Q: One residue of this target site stands out: an asparagine, able to hydrogen-bond, close to phenylalanine and valine side chains. The target is a flagellar basal-body/hook protein C-terminal domain-containing protein from Methylophaga, possibly only one domain of it, and the binder is a 79-residue minibinder. Here are the two starting sequences.

Target: MSSISAFQSGIAGFQSGVQAVAQNTADIARGGQSTEELTTTLVQLDANRTQVEAAARVIETSNDLVGTLLDIKV

Starting binder: SKILKIILKILDEILDLMIRVLEAKKKQAPDDPEIAEALERVKKAKEEFKEREKKIKSDEDIREKIKAKAEFLEAFANQ

Predicted complex (target, then binder):
């Protein structure tokens, strides 16, 4: 997978994860969840947060590689 | 109460990551006005949320702030 493809895949994963985190946190803030529902939502939130963090790292790493190559060729 | 405060902090971390991601996108397309505008919107929203949070006095206040941040994140994630 090229650096540009990793960059685009990272963007997609970041956007998906952010949307999921937003939903998880809104559900918790709304209230009215049972203990079982809250536990499930918290597990999902942690997984989605990890996805967002990992995607951000992919994006930054891919961007640094592309930027470095462009700077050398300029 | 503790859980709600942790969630609020997680959303702040996500906002910071969003800024970093938008800065990375700007390096890829430095002349794209949509990216620059998006970056300014997130930075402005972060400052506005920070100002509102100085007045938190109850769990209901925290829930309202979480909802506002979640709605903001969802709107930007769909672009």
């Amino acid at each position: 997978m090229s650096s540009i493809s990793a960059f685009q895949s990272g963007i997609a994963g970041f956007q998906s994860g952010v949307q999921a985190v937003a939903q998880n946190t809104a559900d918790i803030a709304r209230g009215g969840q049972s203990t079982e529902e809250l536990t499930t939502t918290l597990v999902q939130l942690d997984a989605n947060r990890t996805q967002v963090e990992a995607a951000a790292r992919v994006i930054e790493t891919s961007n640094d590689l592309v930027g470095t190559l462009l700077d050398i060729k300029v | 109460s503790k859980i709600l405060k942790i969630i609020l902090k997680i959303l702040d971390e996500i906002l910071d990551l969003m800024i970093r991601v938008l800065e990375a996108k700007k390096k890829q397309a430095p002349d794209d006005p949509e990216i620059a505008e998006a970056l300014e919107r997130v930075k402005k929203a972060k400052e506005e949320f920070k100002e509102r949070e100085k007045k938190i006095k109850s769990d209901e206040d925290i829930r309202e702030k979480i909802k506002a941040k979640a709605e903001f994140l969802e709107a930007f994630a769909n672009q």

Q: The asparagine is the target's N63. What meets it, and what surrounds it?

A: In the starting model, the binder's Q28 hydrogen-bonds to N63, while the binder's A24 and K27 pack against it. Most of the remaining site is greasy helix surface, including the target's F14, V18, I28, L45 and V52, with a few charged residues such as R49 and E60. The binder covers it with its first and third helices. Every structure and every outcome discussed here comes from computation, not from a laboratory measurement, so whether any of these designs really binds is unknown. Each round changes the parent, meaning the best design so far, and a mutation is kept only if it improves on that parent.

Q: The first round is R63A, on the binder's third helix. It swaps a long, charged side chain for a very small one. How does it do?

A: R63A underperforms the parent in silico, so R63 stays. In the parent, the arginine side chain hydrogen-bonds to the backbone of the target's I28. The alanine comes only slightly into contact with I28 and A29. The likely reason is the lost hydrogen bond, which alanine's side chain cannot make.

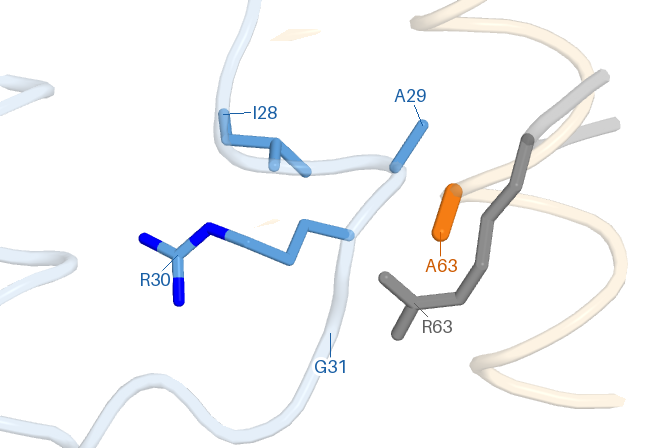
Close-up of R63A on the binder, with the target's I28, A29, R30 and G31. In every panel, a dashed line is a polar contact in that particular model; the discussion ignores those that don't recur across predictions.

Q: Next is V21L, in the middle of the binder's first helix. One greasy side chain replaces another, with an extra carbon. What happens?

A: In silico, the leucine underperforms, and V21 is retained. The valine packs on the target's F14, A56 and I59; the leucine keeps all three and adds E60. Elsewhere, though, the binder's I14 loses V52, A24 loses N63 and K25 loses I11. Perhaps the larger side chain disturbs a spot that valine already fills well.

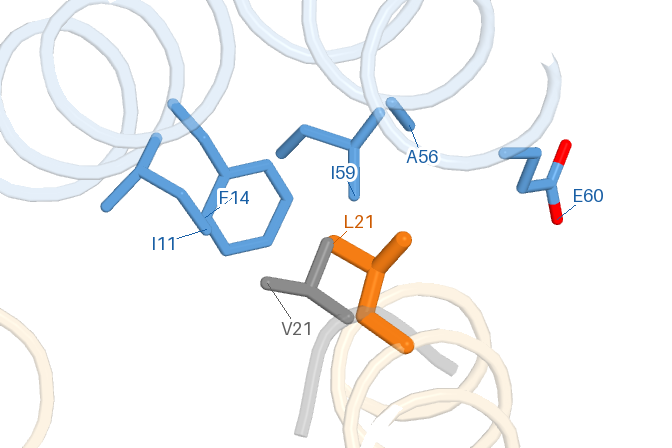
Close-up of V21L on the binder, with the target's I11, F14, A56, I59 and E60.

Q: Then comes L73W, near the end of the third helix, where a large aromatic ring takes the place of leucine. Does it compare well with the parent?

A: It underperforms in silico, and the parent is unchanged. Yet the local contacts grow: leucine packs on the target's V18, whereas tryptophan reaches V18, V21, A22 and T25. The binder's F76 also gains F14, while I14 loses V52. The contact list does not explain the result, and it is a useful warning that touching more residues need not mean a better predicted interface.

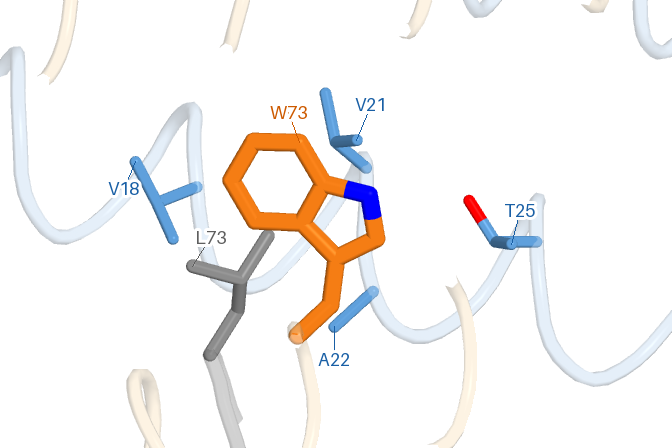
Close-up of L73W on the binder, with the target's V18, V21, A22 and T25.

Q: I10K puts a positive charge on the first helix in place of a greasy side chain. Where does that leave the design?

A: Level with the parent in silico, so the mutation is not carried forward. The isoleucine packs on the target's L45 and R49. The lysine still packs on L45, gives up R49 and forms a salt bridge with the target's D46. At the same time, the binder's R20 comes close to the target's R57, which has the same charge. The new salt bridge may simply offset what is lost.

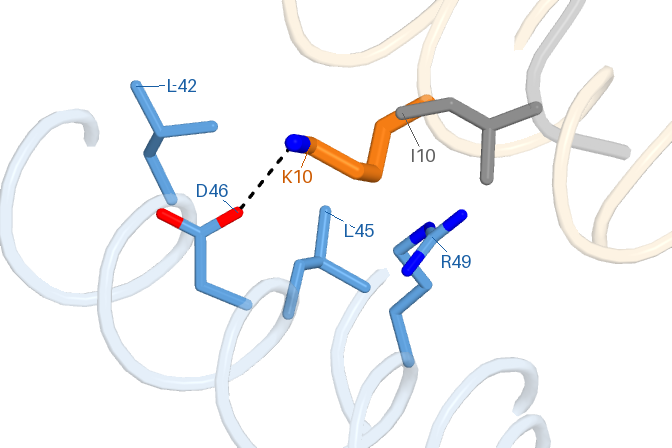
Close-up of I10K on the binder, with the target's L42, L45, D46 and R49.

Q: Now the position facing that asparagine. Q28R lengthens the side chain and adds a positive charge. What is the verdict?

A: Q28R outperforms the parent in silico and becomes part of the new parent. Both side chains pack on the target's F7 and hydrogen-bond to N63, so the central interaction survives. The arginine drops the glutamine's contact with V66, and the binder's A24 and K27 no longer pack on N63. With fewer contacts listed rather than more, the gain has no clear explanation here.

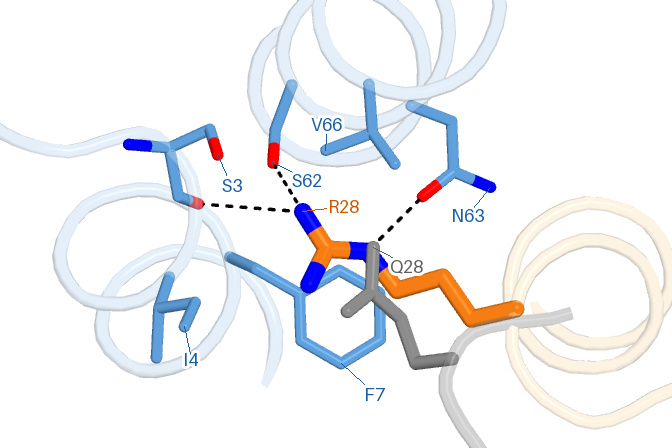
Close-up of Q28R on the binder, with the target's S3, I4, F7, S62, N63 and V66.

Q: With R28 in place, the next round tries I66R, on the third helix. A greasy side chain gives way to a long, charged one. How does that compare?

A: It underperforms by a wide margin in silico, and I66 remains. In the parent, the isoleucine packs on the target's I28. For the arginine variant, the prediction does not settle on a trustworthy docked arrangement, so there are no new contacts to interpret. A plausible reason is that a charged side chain is poorly suited to a place where isoleucine meets another isoleucine.

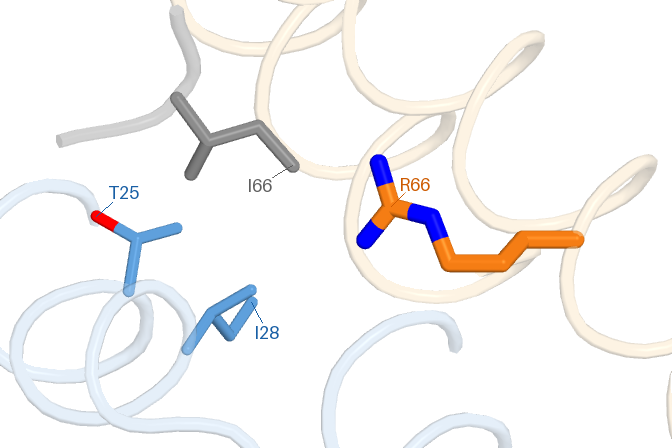
Close-up of I66R on the binder, laid onto the earlier design's pose, with the target's T25 and I28.

Q: R63N returns to the third helix's arginine. Asparagine is shorter and uncharged, but still polar. Is that enough?

A: No, it underperforms in silico, and R63 stays. In the current parent, the arginine hydrogen-bonds to the backbone of the target's I28 and to Q33, and packs on I28 and G31. The binder's new asparagine has only a marginal contact with I28. Although it is polar, it is probably too short to replace the arginine's reach. The binder's L73 also loses the target's V21.

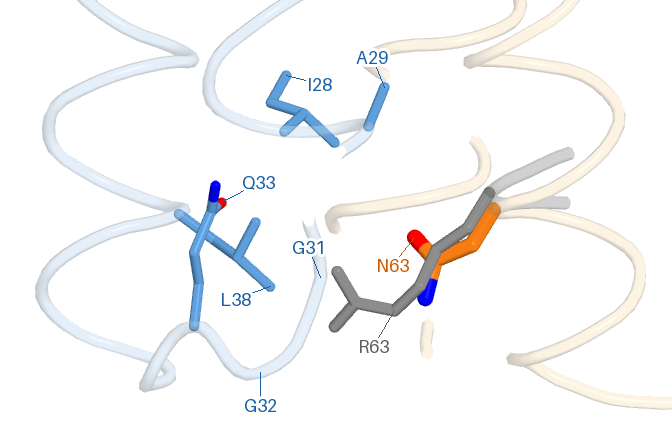
Close-up of R63N on the binder, with the target's I28, A29, G31, G32, Q33 and L38.

Q: On the first helix, A24V makes a small side chain somewhat bulkier. What does the prediction say?

A: The two designs perform alike in silico, so A24 is kept. In the parent, the alanine contributes through its backbone, which hydrogen-bonds to the target's N63. The valine no longer shows that bond, but its side chain packs on F7, I59, E60 and N63. Further away, the binder's L17 gains F14, E13 loses R49 and L73 loses V21. Added greasy contact and the lost hydrogen bond may roughly cancel.

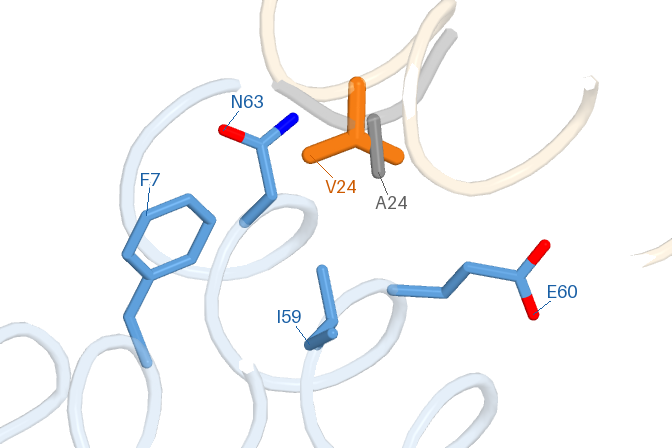
Close-up of A24V on the binder, with the target's F7, I59, E60 and N63.

Q: L17V trims a leucine on the first helix while keeping it greasy. Does the parent change?

A: It doesn't: the valine keeps pace with the leucine in silico but gains no ground. The leucine packs on the target's V52 and E53; the valine holds V52, loses E53 and picks up F14. The binder's R20 gains a salt bridge with E53, while L73 loses V21. Since both side chains are greasy and similar in shape, a small difference seems reasonable.

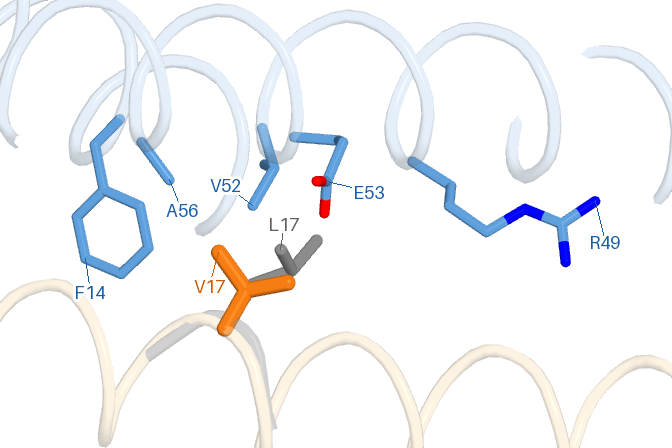
Close-up of L17V on the binder, with the target's F14, R49, V52, E53 and A56.

Q: I3V is a similarly modest trim, close to the start of the first helix. What is the effect?

A: Nothing separates it from the parent in silico, and I3 stays. Isoleucine and valine both pack on the target's L38 and L42. The only listed loss is at a distance, where the binder's L73 no longer packs on V21. Valine is probably large and greasy enough to do the same job here.

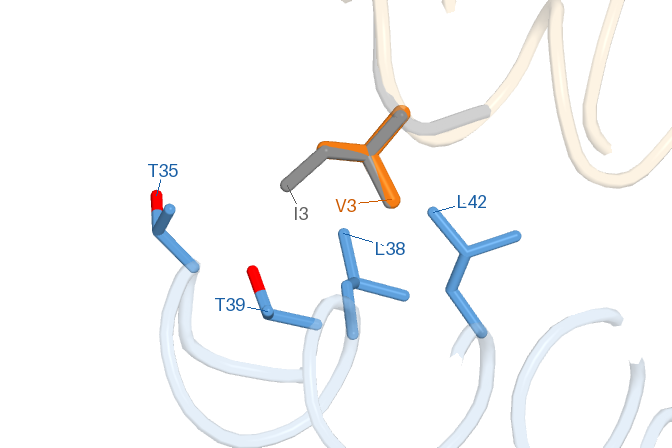
Close-up of I3V on the binder, with the target's T35, L38, T39 and L42.

Q: L73K goes back to the third helix, this time replacing leucine with a flexible, charged side chain. How does it fare?

A: L73K falls far short, underperforming the parent heavily in silico, so L73 is retained. The leucine packs on the target's V18 and V21. With lysine, the model gives no dependable placement of the binder, and so no contacts to compare. The inference is that a positive charge does not suit a spot lined by two valines.

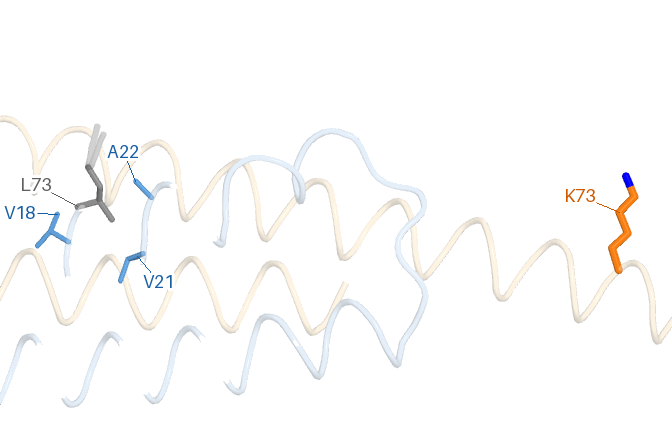
Close-up of L73K on the binder, laid onto the earlier design's pose, with the target's V18, V21 and A22.

Q: R63V offers position 63 a greasy side chain. Could that suit it?

A: Not according to the prediction, as R63V underperforms in silico and is dropped. The valine does pack on the target's I28 and A29. What goes missing is the arginine's pair of hydrogen bonds, to the I28 backbone and to Q33, along with its contact with G31. Greasy contact apparently does not make up for those polar interactions. The binder's L73 loses V21 here too.

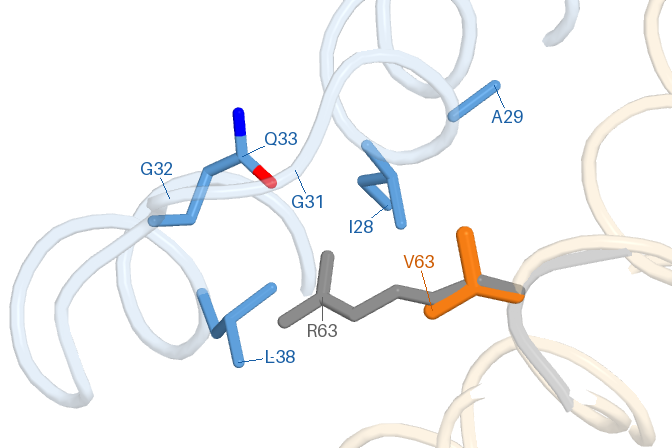
Close-up of R63V on the binder, with the target's I28, A29, G31, G32, Q33 and L38.

Q: L11W brings a bulky aromatic ring to the first helix. What follows?

A: A large drop: L11W underperforms the parent by a long way in silico, and L11 remains. Both the leucine and the tryptophan pack on the target's T25. Around them, the binder's I66 gains A29 and L73 gains A22, but L4 loses L38 and R63 loses G31. Tryptophan may be too big for this position, though these modest shifts do not fully account for so large a fall.

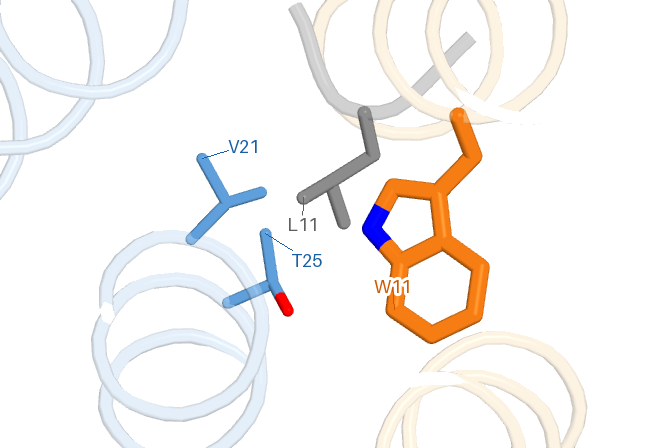
Close-up of L11W on the binder, with the target's V21 and T25.

Q: R63A comes up again, now in the parent that carries R28. Does the new background alter the result?

A: The verdict is the same, as the alanine again underperforms in silico. It still packs on the target's I28, but the hydrogen bonds to the I28 backbone and to Q33 are gone, as is the contact with G31. The binder's N78 gains a hydrogen bond to Q19, while I7 loses L42, E13 loses R49 and L73 loses V21. As before, the missing arginine interactions are the likeliest reason.

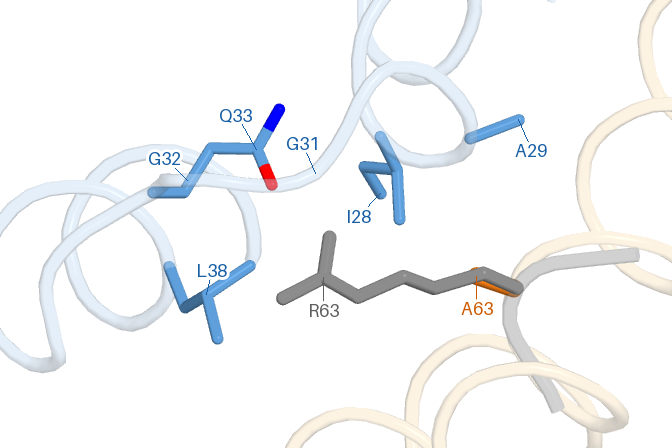
Close-up of R63A on the binder in the later parent, with the target's I28, A29, G31, G32, Q33 and L38.

Q: I14V trims another greasy residue on the first helix. Where does it land?

A: On par with the parent in silico, so I14 stays. The isoleucine packs on the target's V21, R49 and V52; the valine keeps the first two and loses V52. The binder's L73 exchanges V21 for A22, and I3 loses L42. The smaller side chain probably preserves enough of the greasy contact.

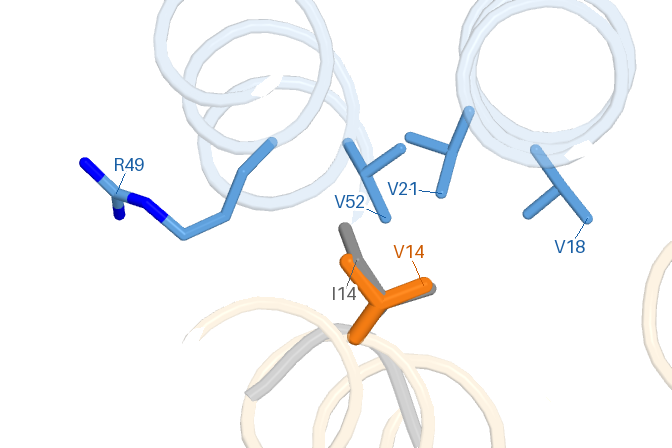
Close-up of I14V on the binder, with the target's V18, V21, R49 and V52.

Q: L11Q revisits position 11 with a side chain of moderate size that is polar but uncharged. How does it compare?

A: It outperforms the parent in silico, and Q11 is carried forward alongside R28. The leucine only packs on the target's T25, whereas the glutamine packs on it and hydrogen-bonds to it as well. That added bond is a likely contributor. The binder's I7 also gains T25 and I14 gains V18. There are costs: I3 loses L38 and L42, L4 loses L38, and E13 sits near the like-charged E53.

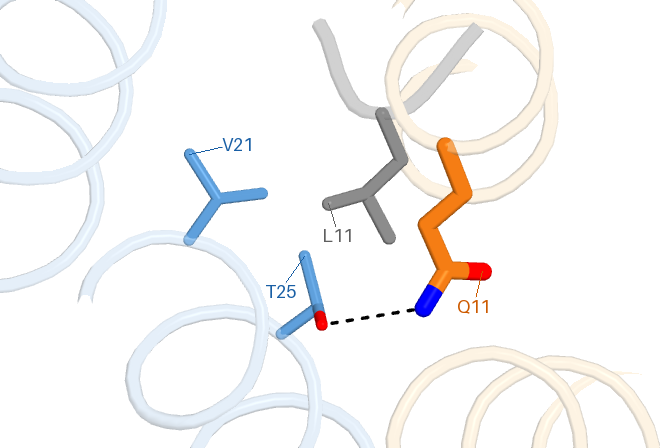
Close-up of L11Q on the binder, with the target's V21 and T25.

Q: L17H puts a polar ring on the first helix, in the parent that now has Q11 and R28. What is the outcome?

A: It underperforms very badly in silico, and L17 stays. The leucine packs on the target's F14, V52 and E53. For the histidine, no binding arrangement is predicted with confidence, so its contacts cannot be read. A polar ring is probably a poor replacement for leucine beside F14 and V52.

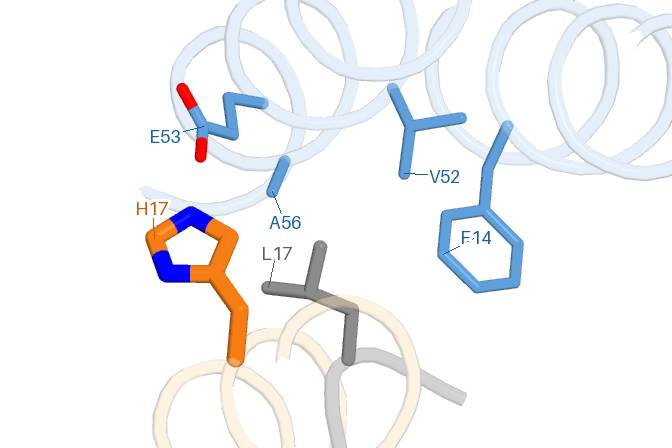
Close-up of L17H on the binder, with the target's F14, V52, E53 and A56.

Q: Which design is best overall, then?

A: The parent from that round, which differs from the starting binder by Q28R and L11Q. It far outperforms the start in silico, and its interface is modelled with confidence.

Final binder: SKILKIILKIQDEILDLMIRVLEAKKKRAPDDPEIAEALERVKKAKEEFKEREKKIKSDEDIREKIKAKAEFLEAFANQ

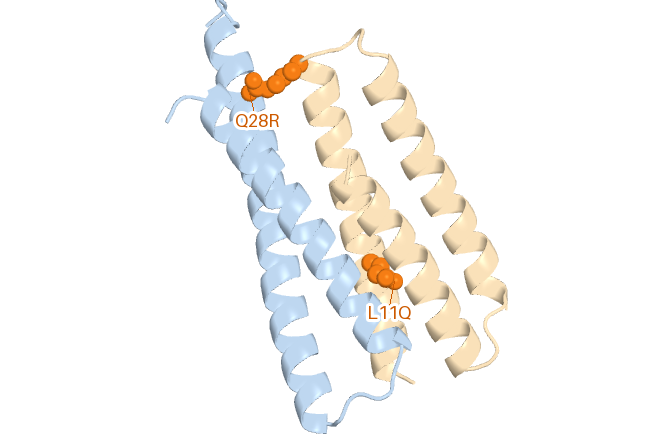
The whole final complex, with the target in pale blue, the binder in pale orange, and the side chains that differ from the start as orange spheres.

Q: What does this target want from a binder?

A: The predictions favor a mostly greasy surface with polar groups at particular points. On the third helix, position 63 wants arginine: alanine, asparagine and valine all lose its hydrogen bonds and do worse. Position 73 favors leucine; tryptophan does worse despite touching more, and lysine far worse. At position 66, isoleucine is much preferred to arginine, the only alternative tried.

On the first helix, position 17 accepts leucine or valine but not histidine. Position 21 prefers valine to leucine. Position 11 favors glutamine, which can bond to the target's T25, over leucine, and tryptophan fares poorly. Position 28 favors arginine over glutamine, for reasons the contacts leave open; both bond to the target's N63.

Other positions are more forgiving. Valine does about as well as isoleucine at 3 and 14, and as alanine at 24, while position 10 tolerates lysine. So the thing to avoid is not charge everywhere, but charge at 66 or 73, where greasy side chains meet the target. Bulky aromatics at 11 and 73 are also best avoided, as is giving up the arginine at 63.